User: How does this 84-residue minibinder sit on its target, a probable molybdenum cofactor guanylyltransferase from Bacillaceae?

Starting design: SEEERLFYIALMEFNAFLMESAIKSIEKAREYLEKIKKEGKGSEEEIKKLEDFIEKKKELLGEYFEAFVKSREKALEELKEELQ

Target: MGMKLAGIVLAGGQSRRFGSDKALEPFEESTFLDFALKNLKAVTETVAVIGRTDHYNENVQFFGDSAKYKGMGPLAGLYTAMNEVQAEWYLVLACDMPLIDKEILTVLLSGINEKQAAVIPVIHGKCHPLCALYHCSALSEIERLLDQKQLKMMTLLDQLNPVYLDESNFKNPGRFANINRREDLRILGDGHQQSIN

Structure prediction before any mutation:
Amino acid sequence: MGMKLAGIVLAGGQSRRFGSDKALEPFEESTFLDFALKNLKAVTETVAVIGRTDHYNENVQFFGDSAKYKGMGPLAGLYTAMNEVQAEWYLVLACDMPLIDKEILTVLLSGINEKQAAVIPVIHGKCHPLCALYHCSALSEIERLLDQKQLKMMTLLDQLNPVYLDESNFKNPGRFANINRREDLRILGDGHQQSIN
Amino acid sequence: SEEERLFYIALMEFNAFLMESAIKSIEKAREYLEKIKKEGKGSEEEIKKLEDFIEKKKELLGEYFEAFVKSREKALEELKEELQ
């Protein structure tokens, strides 16, 4: 008897994906998203994407943004995930962290315990609430914060008293880099990791 | 450092994945373009959009390849420093 784990990619955002022409969408590969999904599938069979419905990936469900909390950022994405996908723990990954691999996800899973409702990496002083674990019990606090329009992820974490895992817990903490676009790849190739965050 | 080396290896992996994805996009677009030209379907505008899409993906493929090569060079530099 294992706990039920859902893997969630938060793909919502204001920026364009694959340009502006929907006629070309069938020919695009969603490379950042598909790489993230590959890694989530390595740790759970239950995988979903929130904030996109115009893409396909085998055995992955896609859900749009919440109508109730439309436009209310990643907190609304978490709400949608917990309402649409039934699980005890939700392993959340933002689509701009494509380097996150199975090893990192496994370390996060090792932080699960009976007393705390979140497992959050803190890498070189930076908190990553969108590469993290949330227990289903967090839903009530998420809903309360959304109703109060307190949308900062750090506000949620203050209420959950999470397990924090620093960089010493990870073999390759550089994988927590945010990568949004081609320019980020050039900057990283020059050895300036901090410039893309 | 080991941390930096492992990071550049991760970038190599990701850039290689992006290269494969770009190749697949090009192949899918070329197959469809050949089909609509052969069947006499598709406007001149649709055909031009697909041709432009393919050319842009070729540029991206080249950029991902350069990023892959650069990341490899950096990973090797870090490894040399670790072995001193």

Expert: It lays two helices against the target. All structures and binding effects here are computed predictions, not laboratory measurements.

On helix 1, binder Phe7, Phe14 and Phe17 cover a largely hydrophobic surface that includes target Phe35, Leu99 and Leu188, while binder Glu13 pairs with target Arg175. Helix 2 adds salt bridges, including binder Lys57 to target Glu28, binder Glu63 to target Arg182 and Arg186, and binder Lys70 to target Asp190.

User: What's the likely effect of mutating the binder's lysine 57 to serine?

Expert: Likely a large loss in binding. Serine is too short and lacks the charge to replace the salt bridge with target Glu28, which may contribute. The variant cannot be placed reliably on the target, so its contacts are unknown.

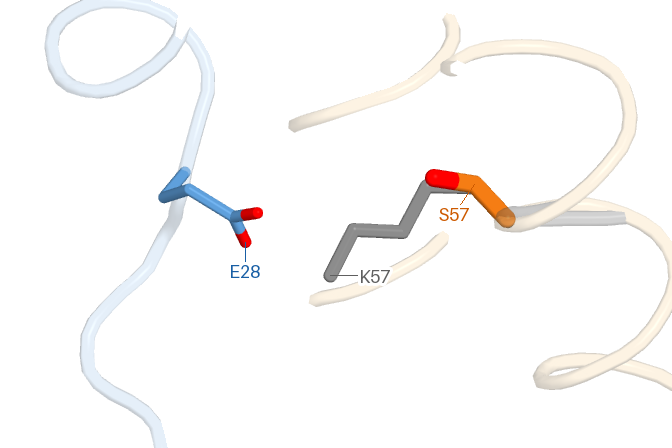
Lysine 57 to serine, overlaid on the earlier pose near target Glu28, with the old side chain gray, the new one orange and target residues blue. Each close-up shows one of several predicted models, with close polar atoms joined by dashes; the description keeps to bonds found in a majority of the models.

User: Is glutamate 63 to arginine predicted to improve on the starting design?

Expert: No, roughly equal. This helix 2 position gives up its salt bridges to target Arg182 and Arg186, and the arginine only grazes target Leu185. The contacts don't explain why that costs so little. The starting design remains the current lead.

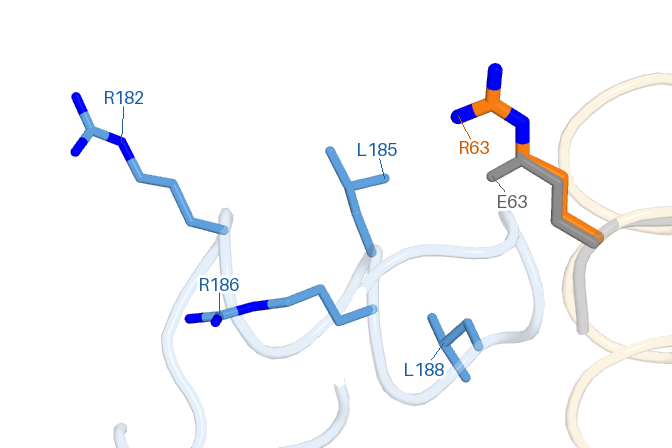
Glutamate 63 to arginine, with target Arg182, Leu185, Arg186 and Leu188.

User: Report the expected outcome of glutamate 4 to lysine.

Expert: Binding is likely improved, and this becomes the current lead. Neither side chain holds a lasting contact with the target from this spot on helix 1, but the binder shifts. Its Ser21 and Ala22 meet target Phe27, and its Leu11 trades target Leu188 for Ile187. Any benefit from the charge reversal seems indirect.

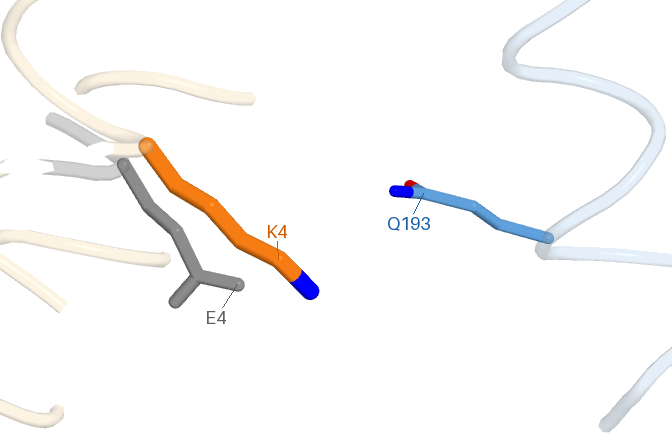
Glutamate 4 to lysine, with target Gln193.

User: With Lys4 in place, what's the likely effect of alanine 67 to leucine?

Expert: Likely a gain in binding. On helix 2, alanine rests against target Arg186, whereas leucine reaches target Leu185 as well. Binder Phe7 and Leu11 also regain target Leu188. The larger hydrophobic side chain plausibly fills space that alanine leaves open. The current lead now carries Lys4 and Leu67.

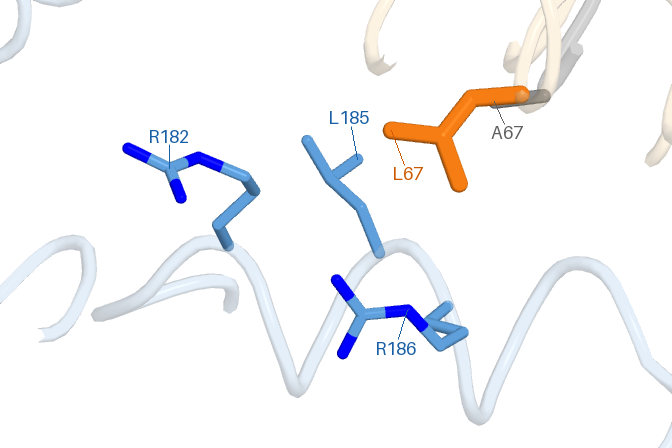
Alanine 67 to leucine, with target Arg182, Leu185 and Arg186.

User: Is serine 21 to glycine predicted to improve on that lead?

Expert: No, a step backward. The serine on helix 1 lies against target Thr31, while glycine only skims target Glu29 and Ser30. Binder Phe17 and Leu18 lose their hold on that threonine too. Glycine has no side chain and tends to loosen helices, which may unsettle this patch.

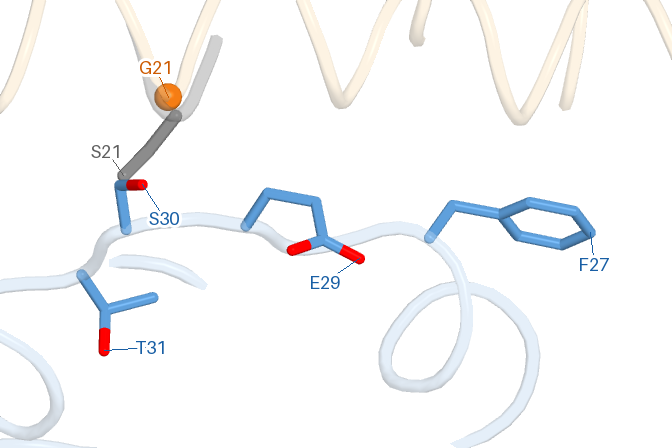
Serine 21 to glycine, with target Phe27, Glu29, Ser30 and Thr31.

User: Give the expected outcome of glutamate 20 to lysine.

Expert: Binding is likely impaired relative to the current lead. Neither residue engages the target consistently from this helix 1 position. Binder Lys70 even gains a salt bridge to target Asp190, so the contacts leave the loss unexplained.

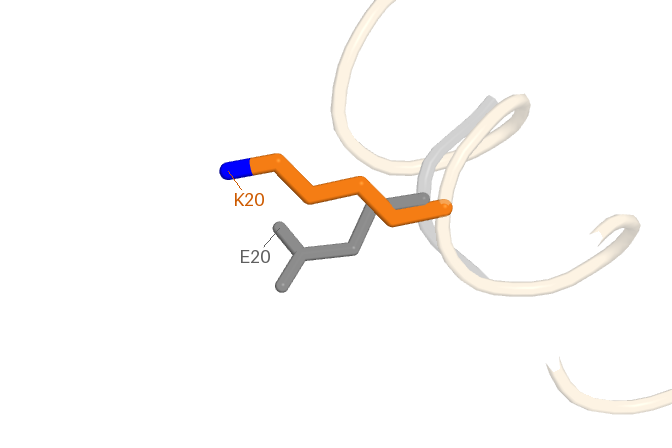
Glutamate 20 to lysine, with no target residue near enough to show.

User: What's the likely effect of leucine 18 to glutamine?

Expert: Likely a large loss in binding. Leucine on helix 1 nestles against target Thr31 and Phe32. Glutamine stays on the threonine and hydrogen bonds to it, but loses the phenylalanine. A polar amide seems a poor substitute for hydrophobic packing beside that ring, even with the added bond.

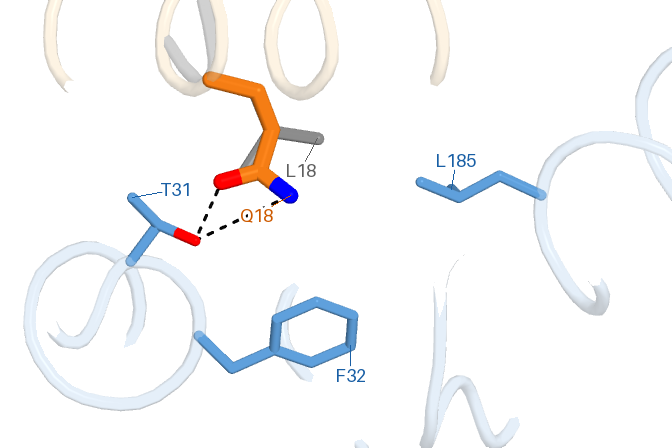
Leucine 18 to glutamine, with target Thr31, Phe32 and Leu185.

User: Is phenylalanine 17 to glutamate predicted to be an improvement?

Expert: No, a setback. The ring on helix 1 spans target Thr31, Asp34 and Phe35, and glutamate keeps only the last of these. The loss probably reflects less covered surface, perhaps along with a negative charge brought near target Asp34.

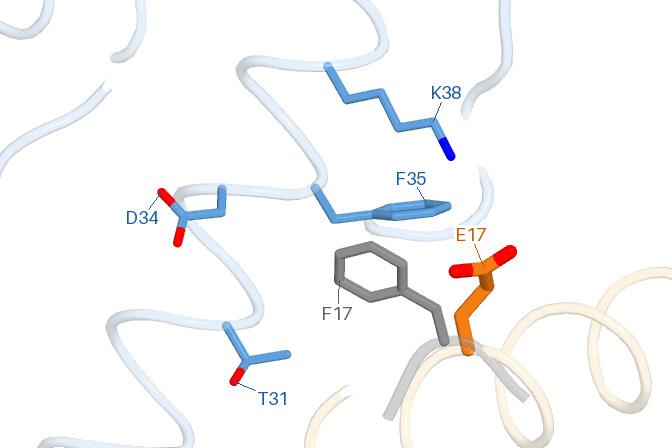
Phenylalanine 17 to glutamate, with target Thr31, Asp34, Phe35 and Lys38.

User: Report the expected outcome of lysine 70 to glutamate.

Expert: Binding is likely much impaired. In the current lead, this helix 2 lysine only brushes target Gly189 and Asp190. Glutamate puts a negative charge close to that aspartate, so repulsion is a reasonable explanation. Even a light contact can constrain which charge fits.

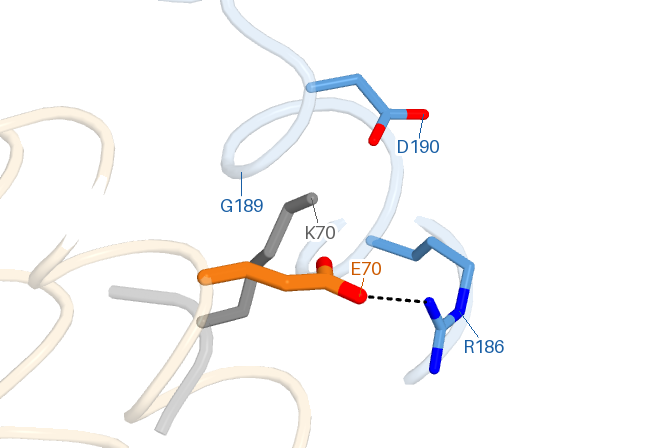
Lysine 70 to glutamate, with target Arg186, Gly189 and Asp190.

User: What is alanine 10 to glutamine likely to do?

Expert: It likely weakens binding greatly. Alanine on helix 1 sits against target Arg175. Glutamine instead contacts target Leu99 and hydrogen bonds to the backbone of target Pro98. Meanwhile, binder Glu13 loses its salt bridge to target Arg175, and binder Phe14 loses target Leu99. The longer side chain appears to make its contacts at its neighbors' expense.

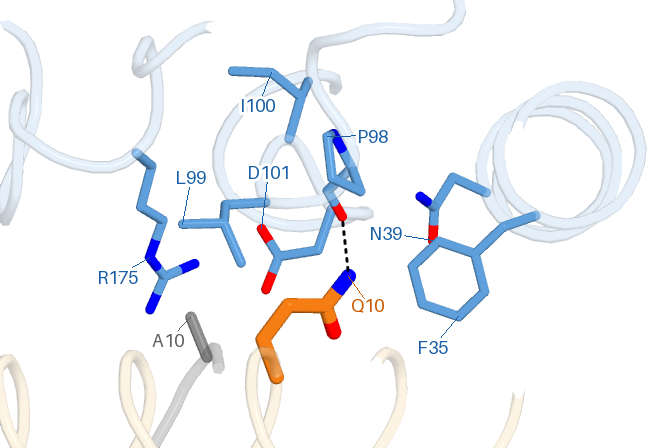
Alanine 10 to glutamine, with target residues including Pro98, Leu99 and Arg175.

User: Is glutamate 31 to leucine predicted to beat the current lead?

Expert: No, a large step backward. This helix 1 position has no stable target contact before or after. Nearby, binder Ala22 and Ser25 stop packing against target Phe27, while binder Lys28 gains a salt bridge to target Glu29. These rearrangements don't clearly account for so large a drop.

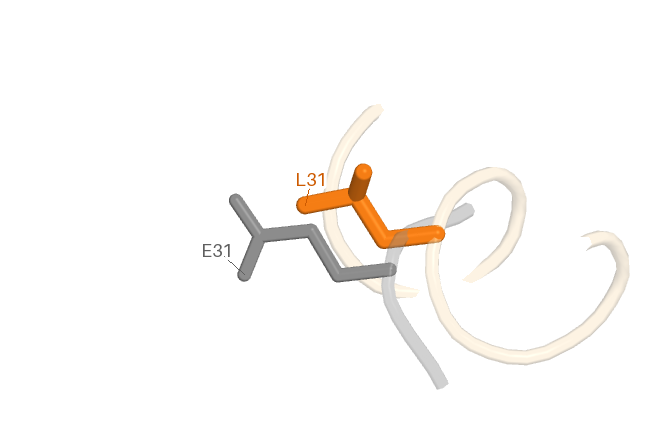
Glutamate 31 to leucine, with no target residue close enough to appear.

User: Give the expected outcome of lysine 57 to leucine.

Expert: Binding is likely severely impaired. In the current lead, the lysine lies against target Phe27 and no longer bridges to target Glu28. With leucine, as with serine, no trustworthy binding arrangement emerges. Lysine's combination of length and charge may matter, since neither a small polar residue nor a hydrophobic one replaces it.

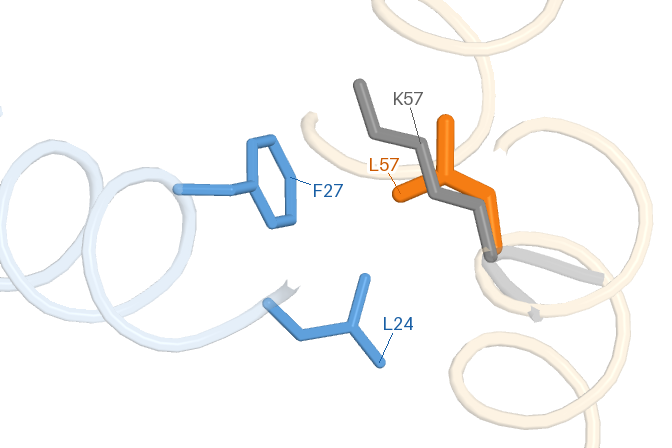
Lysine 57 to leucine, overlaid on the earlier pose, with target Leu24 and Phe27.

User: What's the likely effect of leucine 60 to glutamine?

Expert: Likely a large loss in binding. This helix 2 leucine touches target Leu24, Phe27, Glu28 and Arg182, linking distant stretches of the target chain. Glutamine retains only the arginine, which suggests that the site needs a nonpolar side chain.

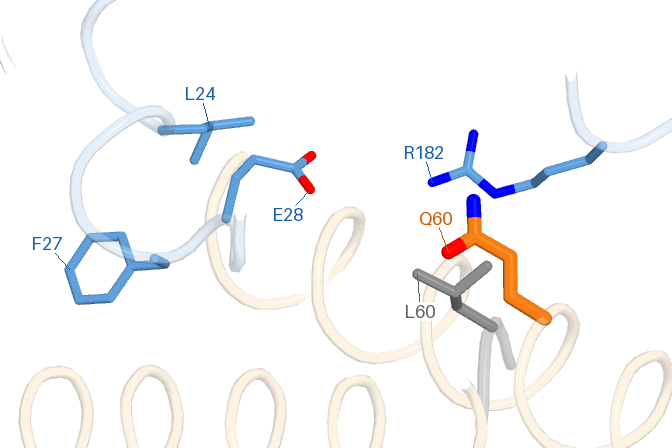
Leucine 60 to glutamine, with target Leu24, Phe27, Glu28 and Arg182.

User: Is glutamate 63 to lysine predicted to be an improvement?

Expert: No, a major setback. The salt bridges to target Arg182 and Arg186 disappear, and lysine places a positive charge near the former. Repulsion may contribute, but charge reversal alone cannot be the explanation, because arginine is roughly neutral in the earlier step. The difference could lie in where each charge settles, or in the lead having since acquired Lys4 and Leu67.

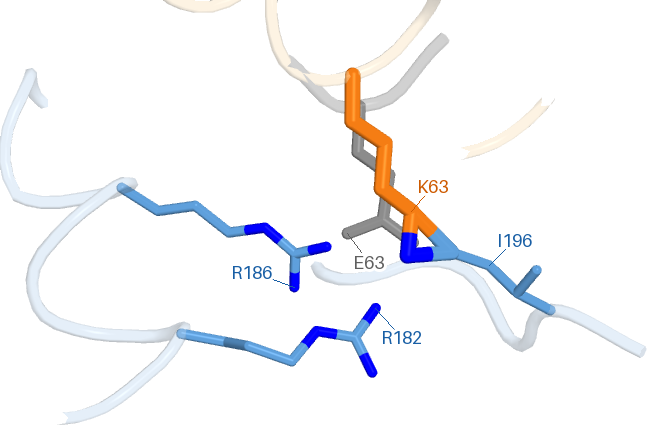
Glutamate 63 to lysine, with target Arg182, Arg186 and Ile196.

User: Report the expected outcome of phenylalanine 53 to tyrosine.

Expert: Binding is likely comparable to the current lead's. On helix 2, tyrosine preserves the ring's contact with target Leu24 and adds target Ala23, while binder Tyr64 loses its packing against target Glu28. The hydroxyl seems tolerated without clear benefit, and the mutation is not carried forward.

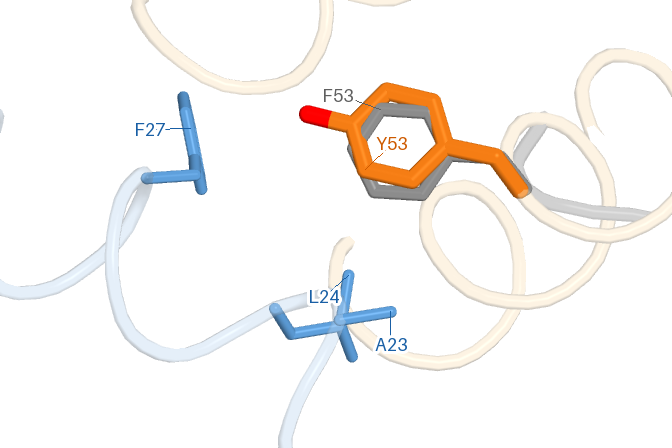
Phenylalanine 53 to tyrosine, with target Ala23, Leu24 and Phe27.

User: What's the likely effect of tyrosine 8 to histidine?

Expert: Likely a loss in binding. Tyrosine on helix 1 lightly touches target Leu188, Gly189 and Gly191, and the smaller histidine no longer reaches Gly189. Farther away, binder Phe53 loses target Leu24, and binder Lys56 switches its salt bridge from target Asp21 to Glu25. The local change is small, so the cost may be indirect.

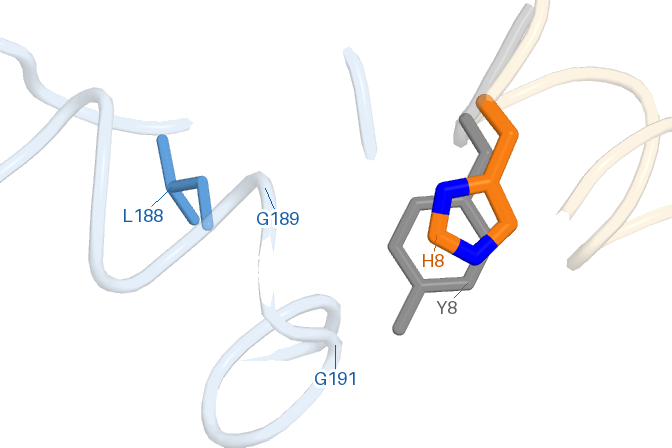
Tyrosine 8 to histidine, with target Leu188, Gly189 and Gly191.

User: Which design comes out best overall?

Expert: The one combining glutamate 4 to lysine with alanine 67 to leucine. It is predicted to bind far better than the start, and its interface is modelled with confidence.

Final design: SEEKRLFYIALMEFNAFLMESAIKSIEKAREYLEKIKKEGKGSEEEIKKLEDFIEKKKELLGEYFELFVKSREKALEELKEELQ

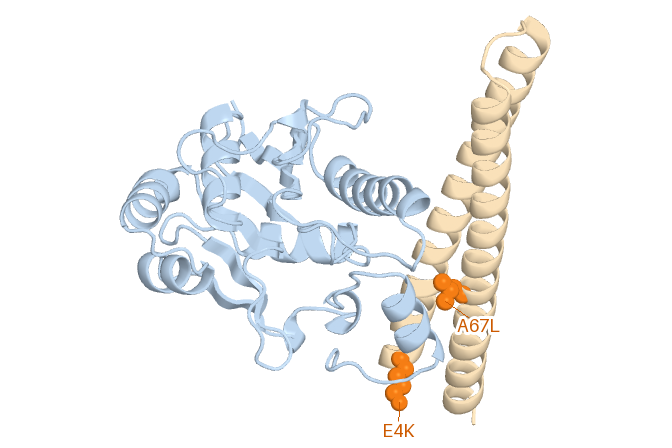
The final complex, with the target pale blue, the binder pale orange, and binder Lys4 and Leu67 as orange spheres.

User: What does this target want from a binder?

Expert: The predictions favor a hydrophobic face bordered by matching charges. On helix 1, that means aromatic Phe7, Phe14 and Phe17 and aliphatic Leu11 and Leu18, covering the surface around target Thr31, Phe32, Phe35, Leu99 and Leu188. They favor a small residue at binder position 10, leaving its neighbor Glu13 paired with target Arg175. In the binder, serine is preferred to glycine at 21, and tyrosine to histidine at 8.

On helix 2, they favor leucine at 60 against target Leu24 and Phe27, leucine at 67 against target Leu185, and lysine at 57. Either phenylalanine or tyrosine serves at 53. Glutamate at 63 complements target Arg182 and Arg186, although arginine is tolerated there in the starting design.

They disfavor polar replacements at binder positions 17, 18 and 60, lysine at 63, and a negative charge at 70 beside target Asp190. Binder positions outside the contact surface also matter, with no simple charge rule: lysine is favored at 4, while glutamate fares better than lysine at 20 and better than leucine at 31.